Engineer: The target is holo-[acyl-carrier-protein] synthase from Veillonella.

Target sequence: MKLGIDIIEIERIQKAIERNNAFIERVYTPTEVSYCKGKGKHQYESFAGLYAAKEAFLKALGTGMRYGSWQEIQIDHDELGAPYITISGVFKNIFEQAGYSDVQVSISHCQNIAMAQVILSK

Starting nanobody, numbered sequentially along the chain: QVQLVESGGGLVQPGGSLRLSCAASGRDFSLLYMNWVRQPPGKGLEWVSGINYNSKYKTYADSVEGRFTIIRDNDKKMVYLQMTSLKTEDTAVYYCAKGDYPFDDPEFDYEGQGTQVTVSS

In silico complex, binder last:
């Protein structure tokens, strides 16, 4: 069982998105962009929460962003709105080779900060 | 461990073209996310372009989109930056770098000496 956690300032994410278009394309999938933009004035909380979830996953896996790409760690939501992670590409291979079979994520935020926790289990 | 060596820089006139090369060594190259970053004279490092291990995701800074193309060849362990319509603002030392760290401008994971590109009439 491995744990990862990440905290990020929502304003840092907002500024990165407003500064240039490449940040969104570099980090998020089209599905994630649609989800976050659908939140309207709360979109930056969602972008920050998804970024924190990807970072928390990477910390739990222990690889950093040397390999793969951010889009290979997609945050989806079930019918009740709960987040879950869909892994692909290089990160899926690393995850399976390490013997993990399950990944769980929780995302929370307050006014200024988003946080996510990820648990990898065999 | 991957080691990186840049080449292909030079002096070119505005509007010209140039292709930079990054030769990599090490067994993990075909799994790495790779970038080009640059350092203009008297300025800090800025990100130029990135490409994932299988070339499915290519991204570019707004200032170079439409003019630069990132290419990788995993069999030859090479990354290239094809530059066209060069501007004086493109003058910099260019480095290739490992990993996709969108917030870590001063902490880019590069090891080479870089290759100088000078765009001047």
């Amino acid at each position: 069982m491995k744990l990862g956690i990440d905290i990020i300032e929502i304003e840092r994410i907002q500024k990165a998105i407003e500064r240039n278009n490449a940040f969104i394309e570099r980090v998020y999938t089209p599905t994630e962009v649609s989800y976050c933009k659908g939140k309207g004035k709360h979109q930056y909380e969602s972008f920050a929460g998804l970024y924190a979830a990807k970072e928390a996953f990477l910390k739990a896996l222990g690889t950093g962003m040397r390999y793969g790409s951010w889009q290979e760690i997609q945050i989806d939501h079930d019918e009740l709105g709960a987040p879950y992670i869909t892994i692909s590409g290089v990160f899926k291979n690393i995850f399976e080779q390490a013997g993990y079979s399950d990944v769980q994520v929780s995302i929370s935020h307050c006014q200024n900060i988003a946080m996510a926790q990820v648990i990898l289990s065999k | 461990q991957v080691q990186l060596v840049e080449s292909g820089g030079g002096l070119v006139q505005p509007g010209g073209s140039l292709r930079l090369s990054c030769a990599a060594s090490g067994r993990d190259f075909s799994l790495l996310y790779m970038n080009w970053v640059r350092q203009p004279p008297g300025k800090g490092l800025e990100w130029v372009s990135g490409i994932n291990y299988n070339s499915k995701y290519k991204t570019y800074a707004d200032s170079v989109e439409g003019r630069f193309t990132i290419i990788r060849d995993n069999d030859k362990k090479m990354v290239y930056l094809q530059m066209t319509s060069l501007k004086t603002e493109d003058t910099a030392v260019y480095y290739c770098a490992k990993g996709d760290y969108p917030f870590d401008d001063p902490e880019f994971d590069y090891e080479g000496q870089g290759t100088q590109v000078t765009v001047s009439s």

Analyst: All structures and binding effects here are computed predictions rather than laboratory measurements.

Engineer: The first trial makes the binder replacements L31→Q, G99→K and F103→L. L31 touches target Y67 and shares a backbone hydrogen bond with G68, while G99 grazes target M65 and R66. F103 sits among target I8, R12, I13, A16, F23 and Y51. What happens?

Analyst: The design ranks worse, so the starting nanobody remains the reference, our best design so far. The variant has no reliable placement on the target. Leucine may fill the largely hydrophobic pocket less well, or lysine may be repelled by target R66, but the replacements cannot be judged separately.

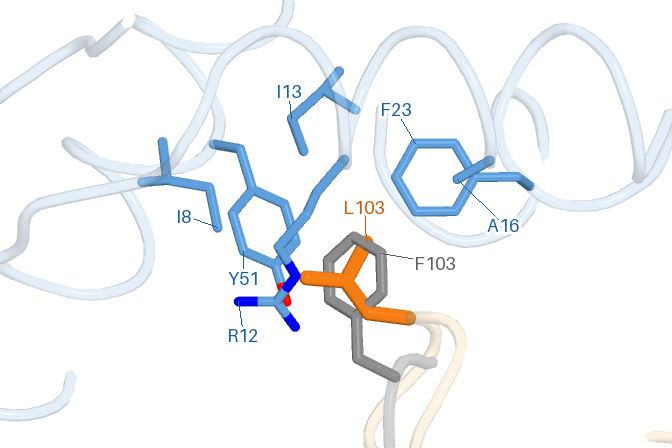
Binder F103→L among target I8, R12, I13, A16, F23 and Y51, with the old side chain gray, the new one orange and target residues blue. Throughout, dashed lines are the polar contacts of just the one model drawn; the discussion ignores those that don't recur across predictions.

Engineer: What about binder Y101→N, where the tyrosine rests against target M65?

Analyst: It is predicted to strengthen binding and becomes the reference. N101 only brushes target R26. Binder Y33 now meets M65, while binder D100 loses a backbone hydrogen bond to target W70. Removing the bulky ring may let neighboring residues settle more favorably.

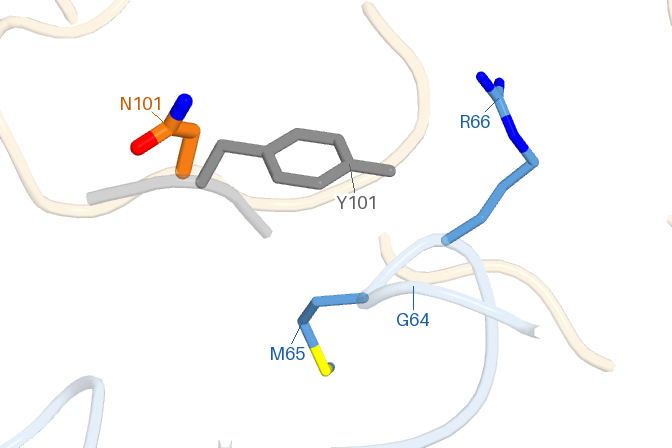
Binder Y101→N beside target G64, M65 and R66.

Engineer: Binder Y53 lies against target G68, E72 and V90 and hydrogen-bonds to E72. How does Y53→N fare?

Analyst: It ranks worse and is dropped. Of those contacts, N53 keeps only V90. Binder L32 also loses target R66, and binder N52 loses its hydrogen bond to target S69. In this setting, the shorter side chain seems to give up contacts without gaining others.

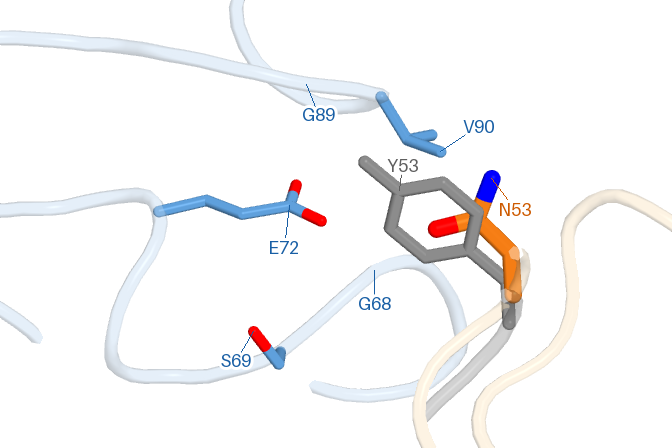
Binder Y53→N near target G68, S69, E72 and V90.

Engineer: Next come binder L31→I, L32→I, Y53→F and T59→V together. On the target, L31 contacts Y67 and G68, L32 contacts R66 and Y67, Y53 contacts G68, E72 and V90, and T59 contacts E25 and R26. What is predicted?

Analyst: By the model, this design is far less likely to bind, and the reference stays. No dependable complex emerges. Phenylalanine lacks the hydroxyl that can bond to E72, valine removes a hydroxyl beside charged residues, and isoleucine branches closer to the backbone than leucine. Any of these modest-looking changes could contribute.

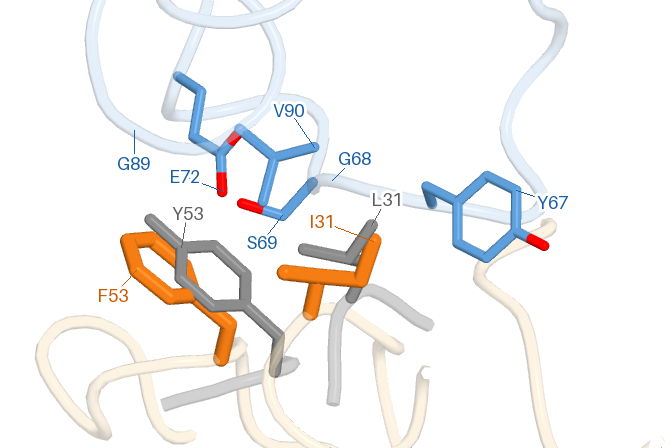
Binder Y53→F and L31→I with target Y67, G68, E72 and V90.

Engineer: Binder D28 leans on target Y67 and hydrogen-bonds to it. What does D28→E do?

Analyst: Predicted binding is essentially unchanged, so the reference keeps D28. Glutamate makes the same contacts with Y67, suggesting that this spot accepts an acidic side chain of either length.

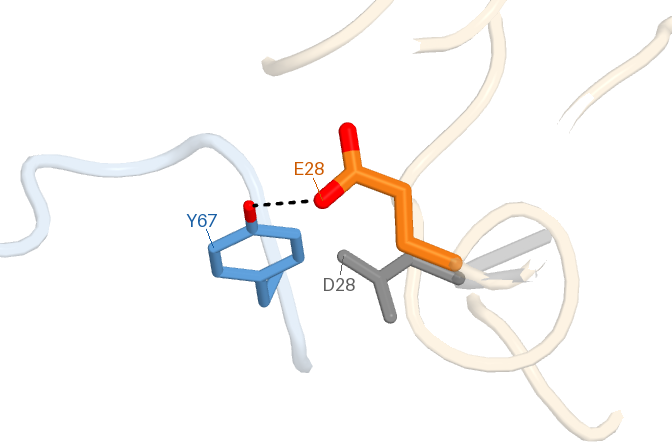
Binder D28→E beside target Y67.

Engineer: And binder N52→S, where the asparagine hydrogen-bonds to target S69?

Analyst: It ranks about the same and is not carried forward. The shorter serine loses that bond and only skims target G68 and S69, so the bond probably contributes little.

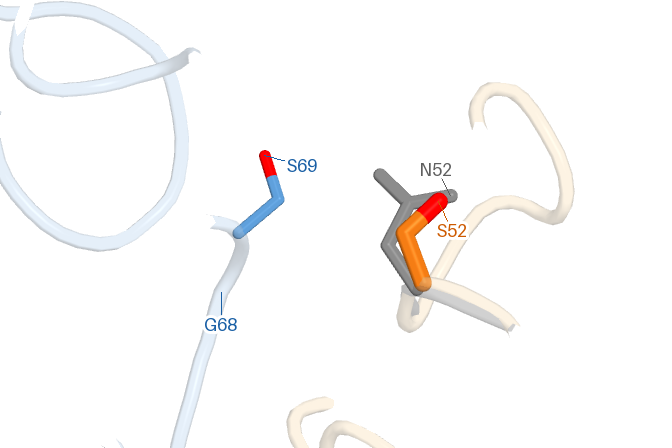
Binder N52→S beside target G68 and S69.

Engineer: Suppose D28→E and N52→S come with the reversal N101→Y. In the reference, binder D28 bonds to target Y67, N52 bonds to target S69, and N101 lightly touches target R26.

Analyst: That combination ranks far worse, leaving the reference in place. It cannot be positioned with confidence. The returning tyrosine is a reasonable suspect, since removing it helps, but replacements that are neutral alone may also behave differently together.

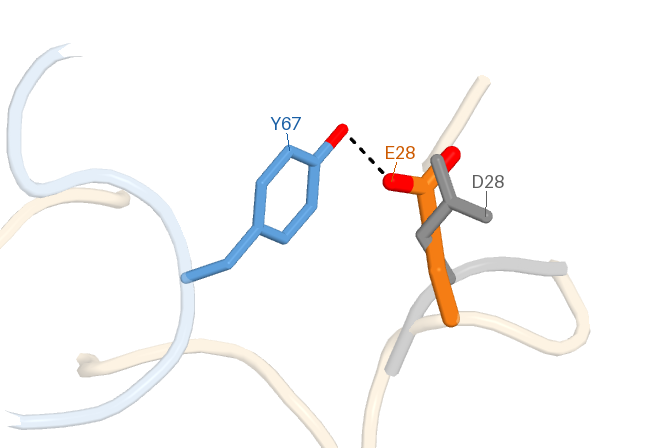
Binder D28→E, one of this trial's replacements, with target Y67.

Engineer: Binder T59 sits against target E25 and R26. What comes of T59→R alone?

Analyst: It is predicted to weaken binding greatly, so T59 stays. There is no trustworthy bound structure to inspect. Arginine could in principle pair with E25, but it may be too long for the space, and its positive charge may be repelled by R26.

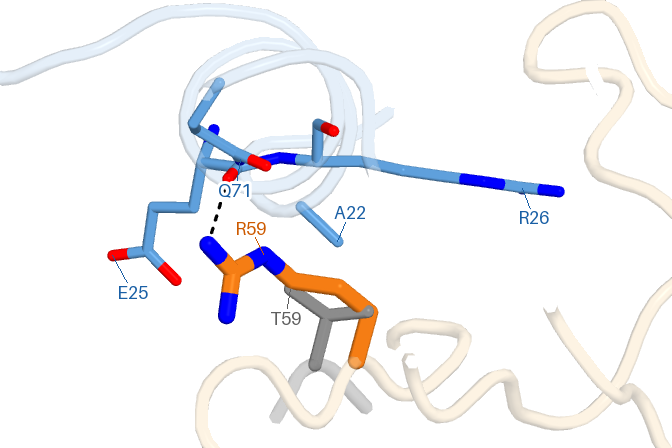
Binder T59→R among target A22, E25, R26 and Q71.

Engineer: Another trial combines binder N52→S, Y53→N and Y57→H. N52 bonds to target S69, Y53 meets target G68, E72 and V90, and Y57 lies along target S69 and Q71. How does it rank?

Analyst: Far better, and all three replacements enter the reference. S52 has only glancing contacts, N53 nestles against G68 with a hydrogen bond between their backbones, and H57 keeps Q71. Binder L31 gains target V90, while binder D28 loses its hold on target Y67.

Alone, N52→S is neutral and Y53→N ranks worse, so either histidine outweighs that cost or the replacements cooperate. Perhaps smaller side chains throughout this loop let its backbone fit more closely against G68.

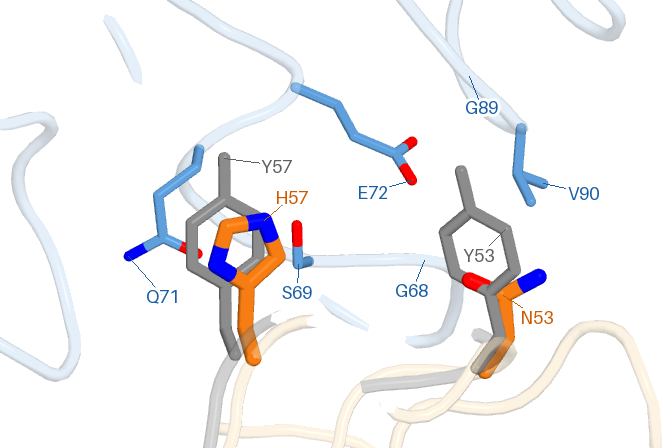
Binder Y53→N and Y57→H with target G68, S69, Q71, E72 and V90.

Engineer: Now take binder D28→L, N53→Y, D100→G and D104→E. D28 grazes target Y67, N53 bonds to target G68, and D104 has no lasting contact. D100 forms a salt bridge with target R26 and hydrogen bonds with W70 and the M65 backbone. What follows?

Analyst: The model makes this design far less likely to bind, and the reference holds. Its placement is too uncertain to read contacts from. Glycine removes the carboxylate that pairs with R26 and may loosen the loop, a plausible cause, although this trial does not isolate it.

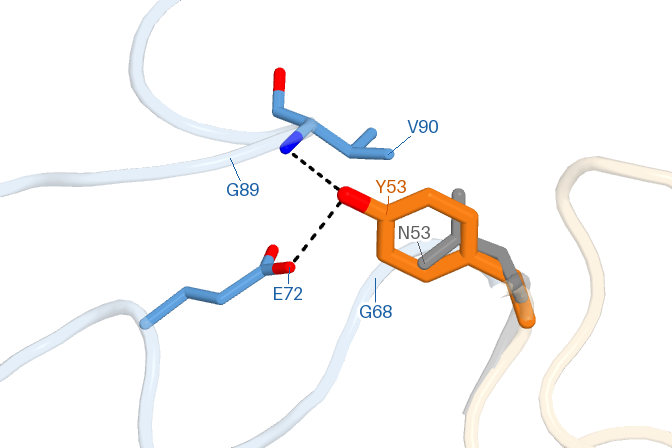
Binder N53→Y near target G68, E72, G89 and V90.

Engineer: Binder S30 makes no consistent contact with the target. What about S30→G?

Analyst: It ranks far worse, so serine stays. G30 has no consistent contact either. Binder D104 gains a salt bridge with target R19, and binder N53 loses its close fit against target G68. These shifts do not explain so large a drop, though glycine might make its loop too flexible.

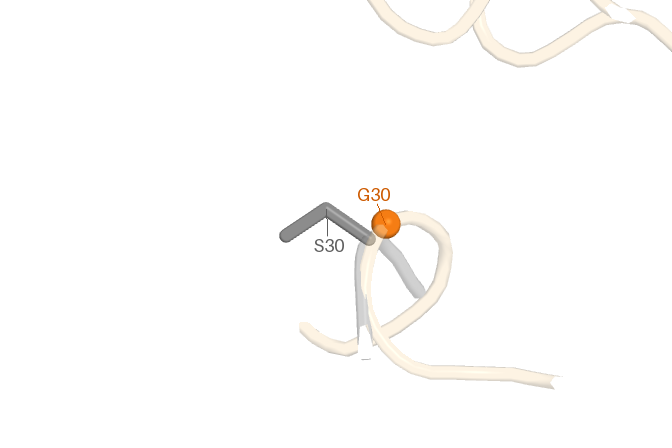
Binder S30→G, with no target residue close enough to be drawn.

Engineer: Binder H57 touches target Q71. What does the single reversal H57→Y show?

Analyst: Predicted binding weakens, and the reference keeps H57. Tyrosine touches target S69 as well as Q71, so broader contact is no guarantee of a better design. This isolates a benefit from histidine in the present loop. Its smaller ring may fit more easily, but the contacts do not establish why.

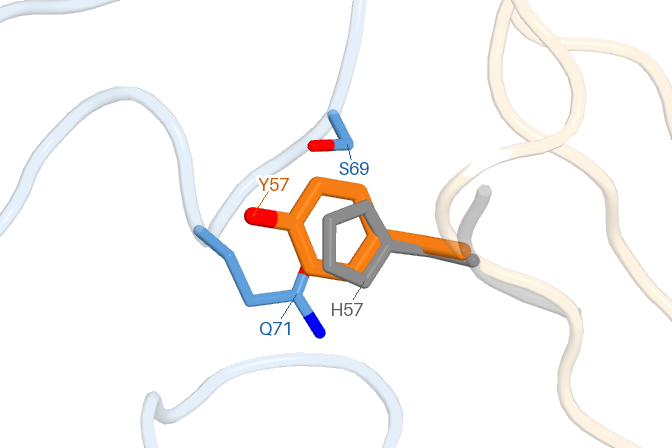
Binder H57→Y beside target S69 and Q71.

Engineer: Binder F103 occupies the pocket of target I8, R12, I13, A16, F23 and Y51, with a backbone hydrogen bond to R12. How does F103→E fare?

Analyst: Binding is predicted to be much weaker, so F103 is retained. No convincing bound arrangement appears. Even with R12 nearby, the pocket is mostly nonpolar, so glutamate probably sacrifices the ring's close fit and makes entry costly, because its charge must shed water.

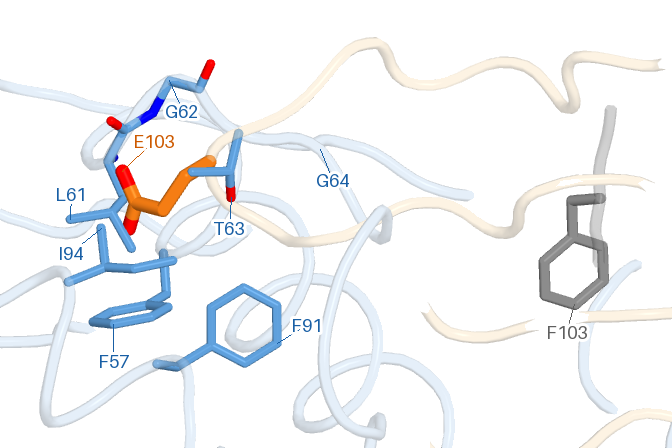
Binder F103→E laid onto the reference's pose, with target F57, L61, G62, T63, G64, F91 and I94 drawn.

Engineer: Consider binder D28→E, N54→D, D105→E and D109→Q. D28 only brushes target Y67, N54 and D105 have no stable target partners, and D109 forms a salt bridge with target R66. What is the result?

Analyst: The design ranks better and becomes the reference. E28 hydrogen-bonds to Y67, while D54, E105 and Q109 make no persistent target contact. R66 loses both the salt bridge and its contact with binder L32. Glutamate's extra reach may help here, but D28→E alone is neutral in an earlier reference, so no single replacement earns the credit.

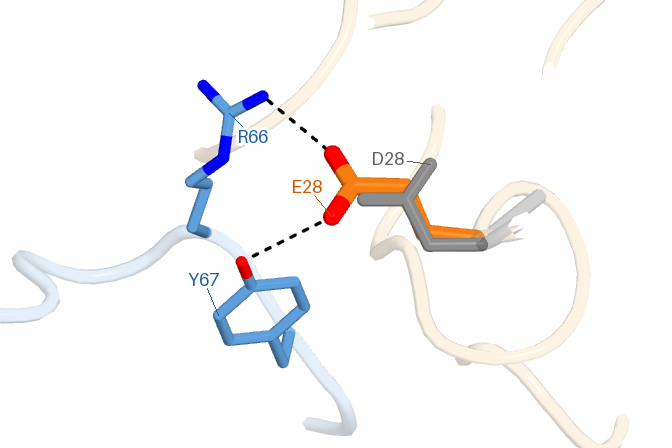
Binder D28→E beside target R66 and Y67.

Engineer: What about binder E28→D, N53→H and H57→Y? E28 bonds to target Y67, N53 pairs with the backbone of target G68, and H57 rests on target Q71.

Analyst: Together they are predicted to weaken binding sharply, and none is kept. D28 bonds to Y67, and Y57 still meets Q71. H53 touches target G68 and V90 and hydrogen-bonds to E72, but lacks the backbone bond. Binder Y33 gains target S69, and binder P102 trades target R26 for V27. Losing the G68 bond may add to the cost already seen for H57→Y.

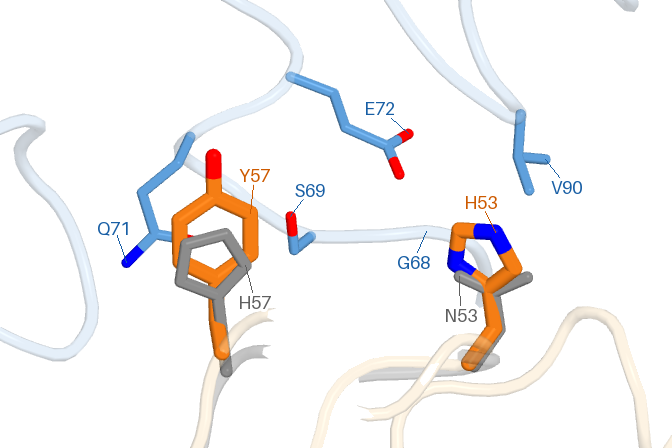
Binder N53→H and H57→Y with target G68, S69, Q71, E72 and V90.

Engineer: Which design is best overall?

Analyst: The one carrying D28→E, N52→S, Y53→N, N54→D, Y57→H, Y101→N, D105→E and D109→Q. It ranks far better than the start, and its interface is predicted with confidence.

Final sequence: QVQLVESGGGLVQPGGSLRLSCAASGREFSLLYMNWVRQPPGKGLEWVSGISNDSKHKTYADSVEGRFTIIRDNDKKMVYLQMTSLKTEDTAVYYCAKGDNPFDEPEFQYEGQGTQVTVSS

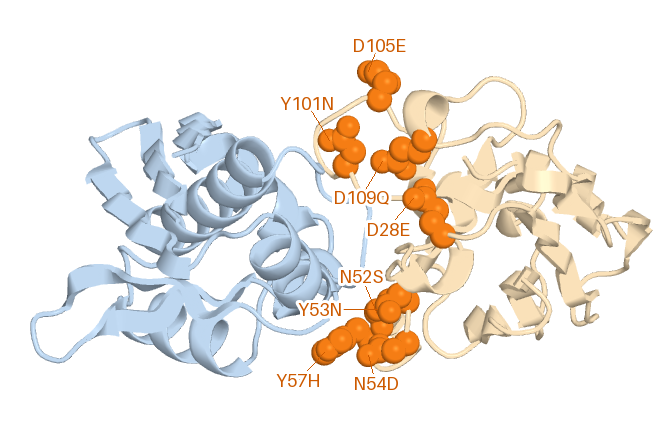
The whole final complex, with the target pale blue, the binder pale orange and side chains that differ from the start as orange spheres.

Engineer: So what does this target want from a binder?

Analyst: The predictions favor a hydrophobic ring at binder 103, in the pocket around target I8, I13, F23 and Y51. Beside it, binder P102 rests against target F23, R26 and W70, and acidic D100 pairs with R26, though neither binder residue is tested alone. Small, polar T59 suits the surface at target E25 and R26, with binder W47 and D62 contacting the neighboring stretch around A22.

Along the target's M65 to G68 loop, the favored design makes backbone hydrogen bonds through binder L31, Y33, N53 and D100, while acidic E28 reaches target Y67. The compact set of binder S52, N53 and H57 is preferred, even though N53 alone ranks worse, and asparagine is preferred to tyrosine at 101. A salt bridge to target R66 appears dispensable.

The predictions argue against glutamate at binder 103, arginine at 59, glycine at 30, and tyrosine at 57 once S52 and N53 are present.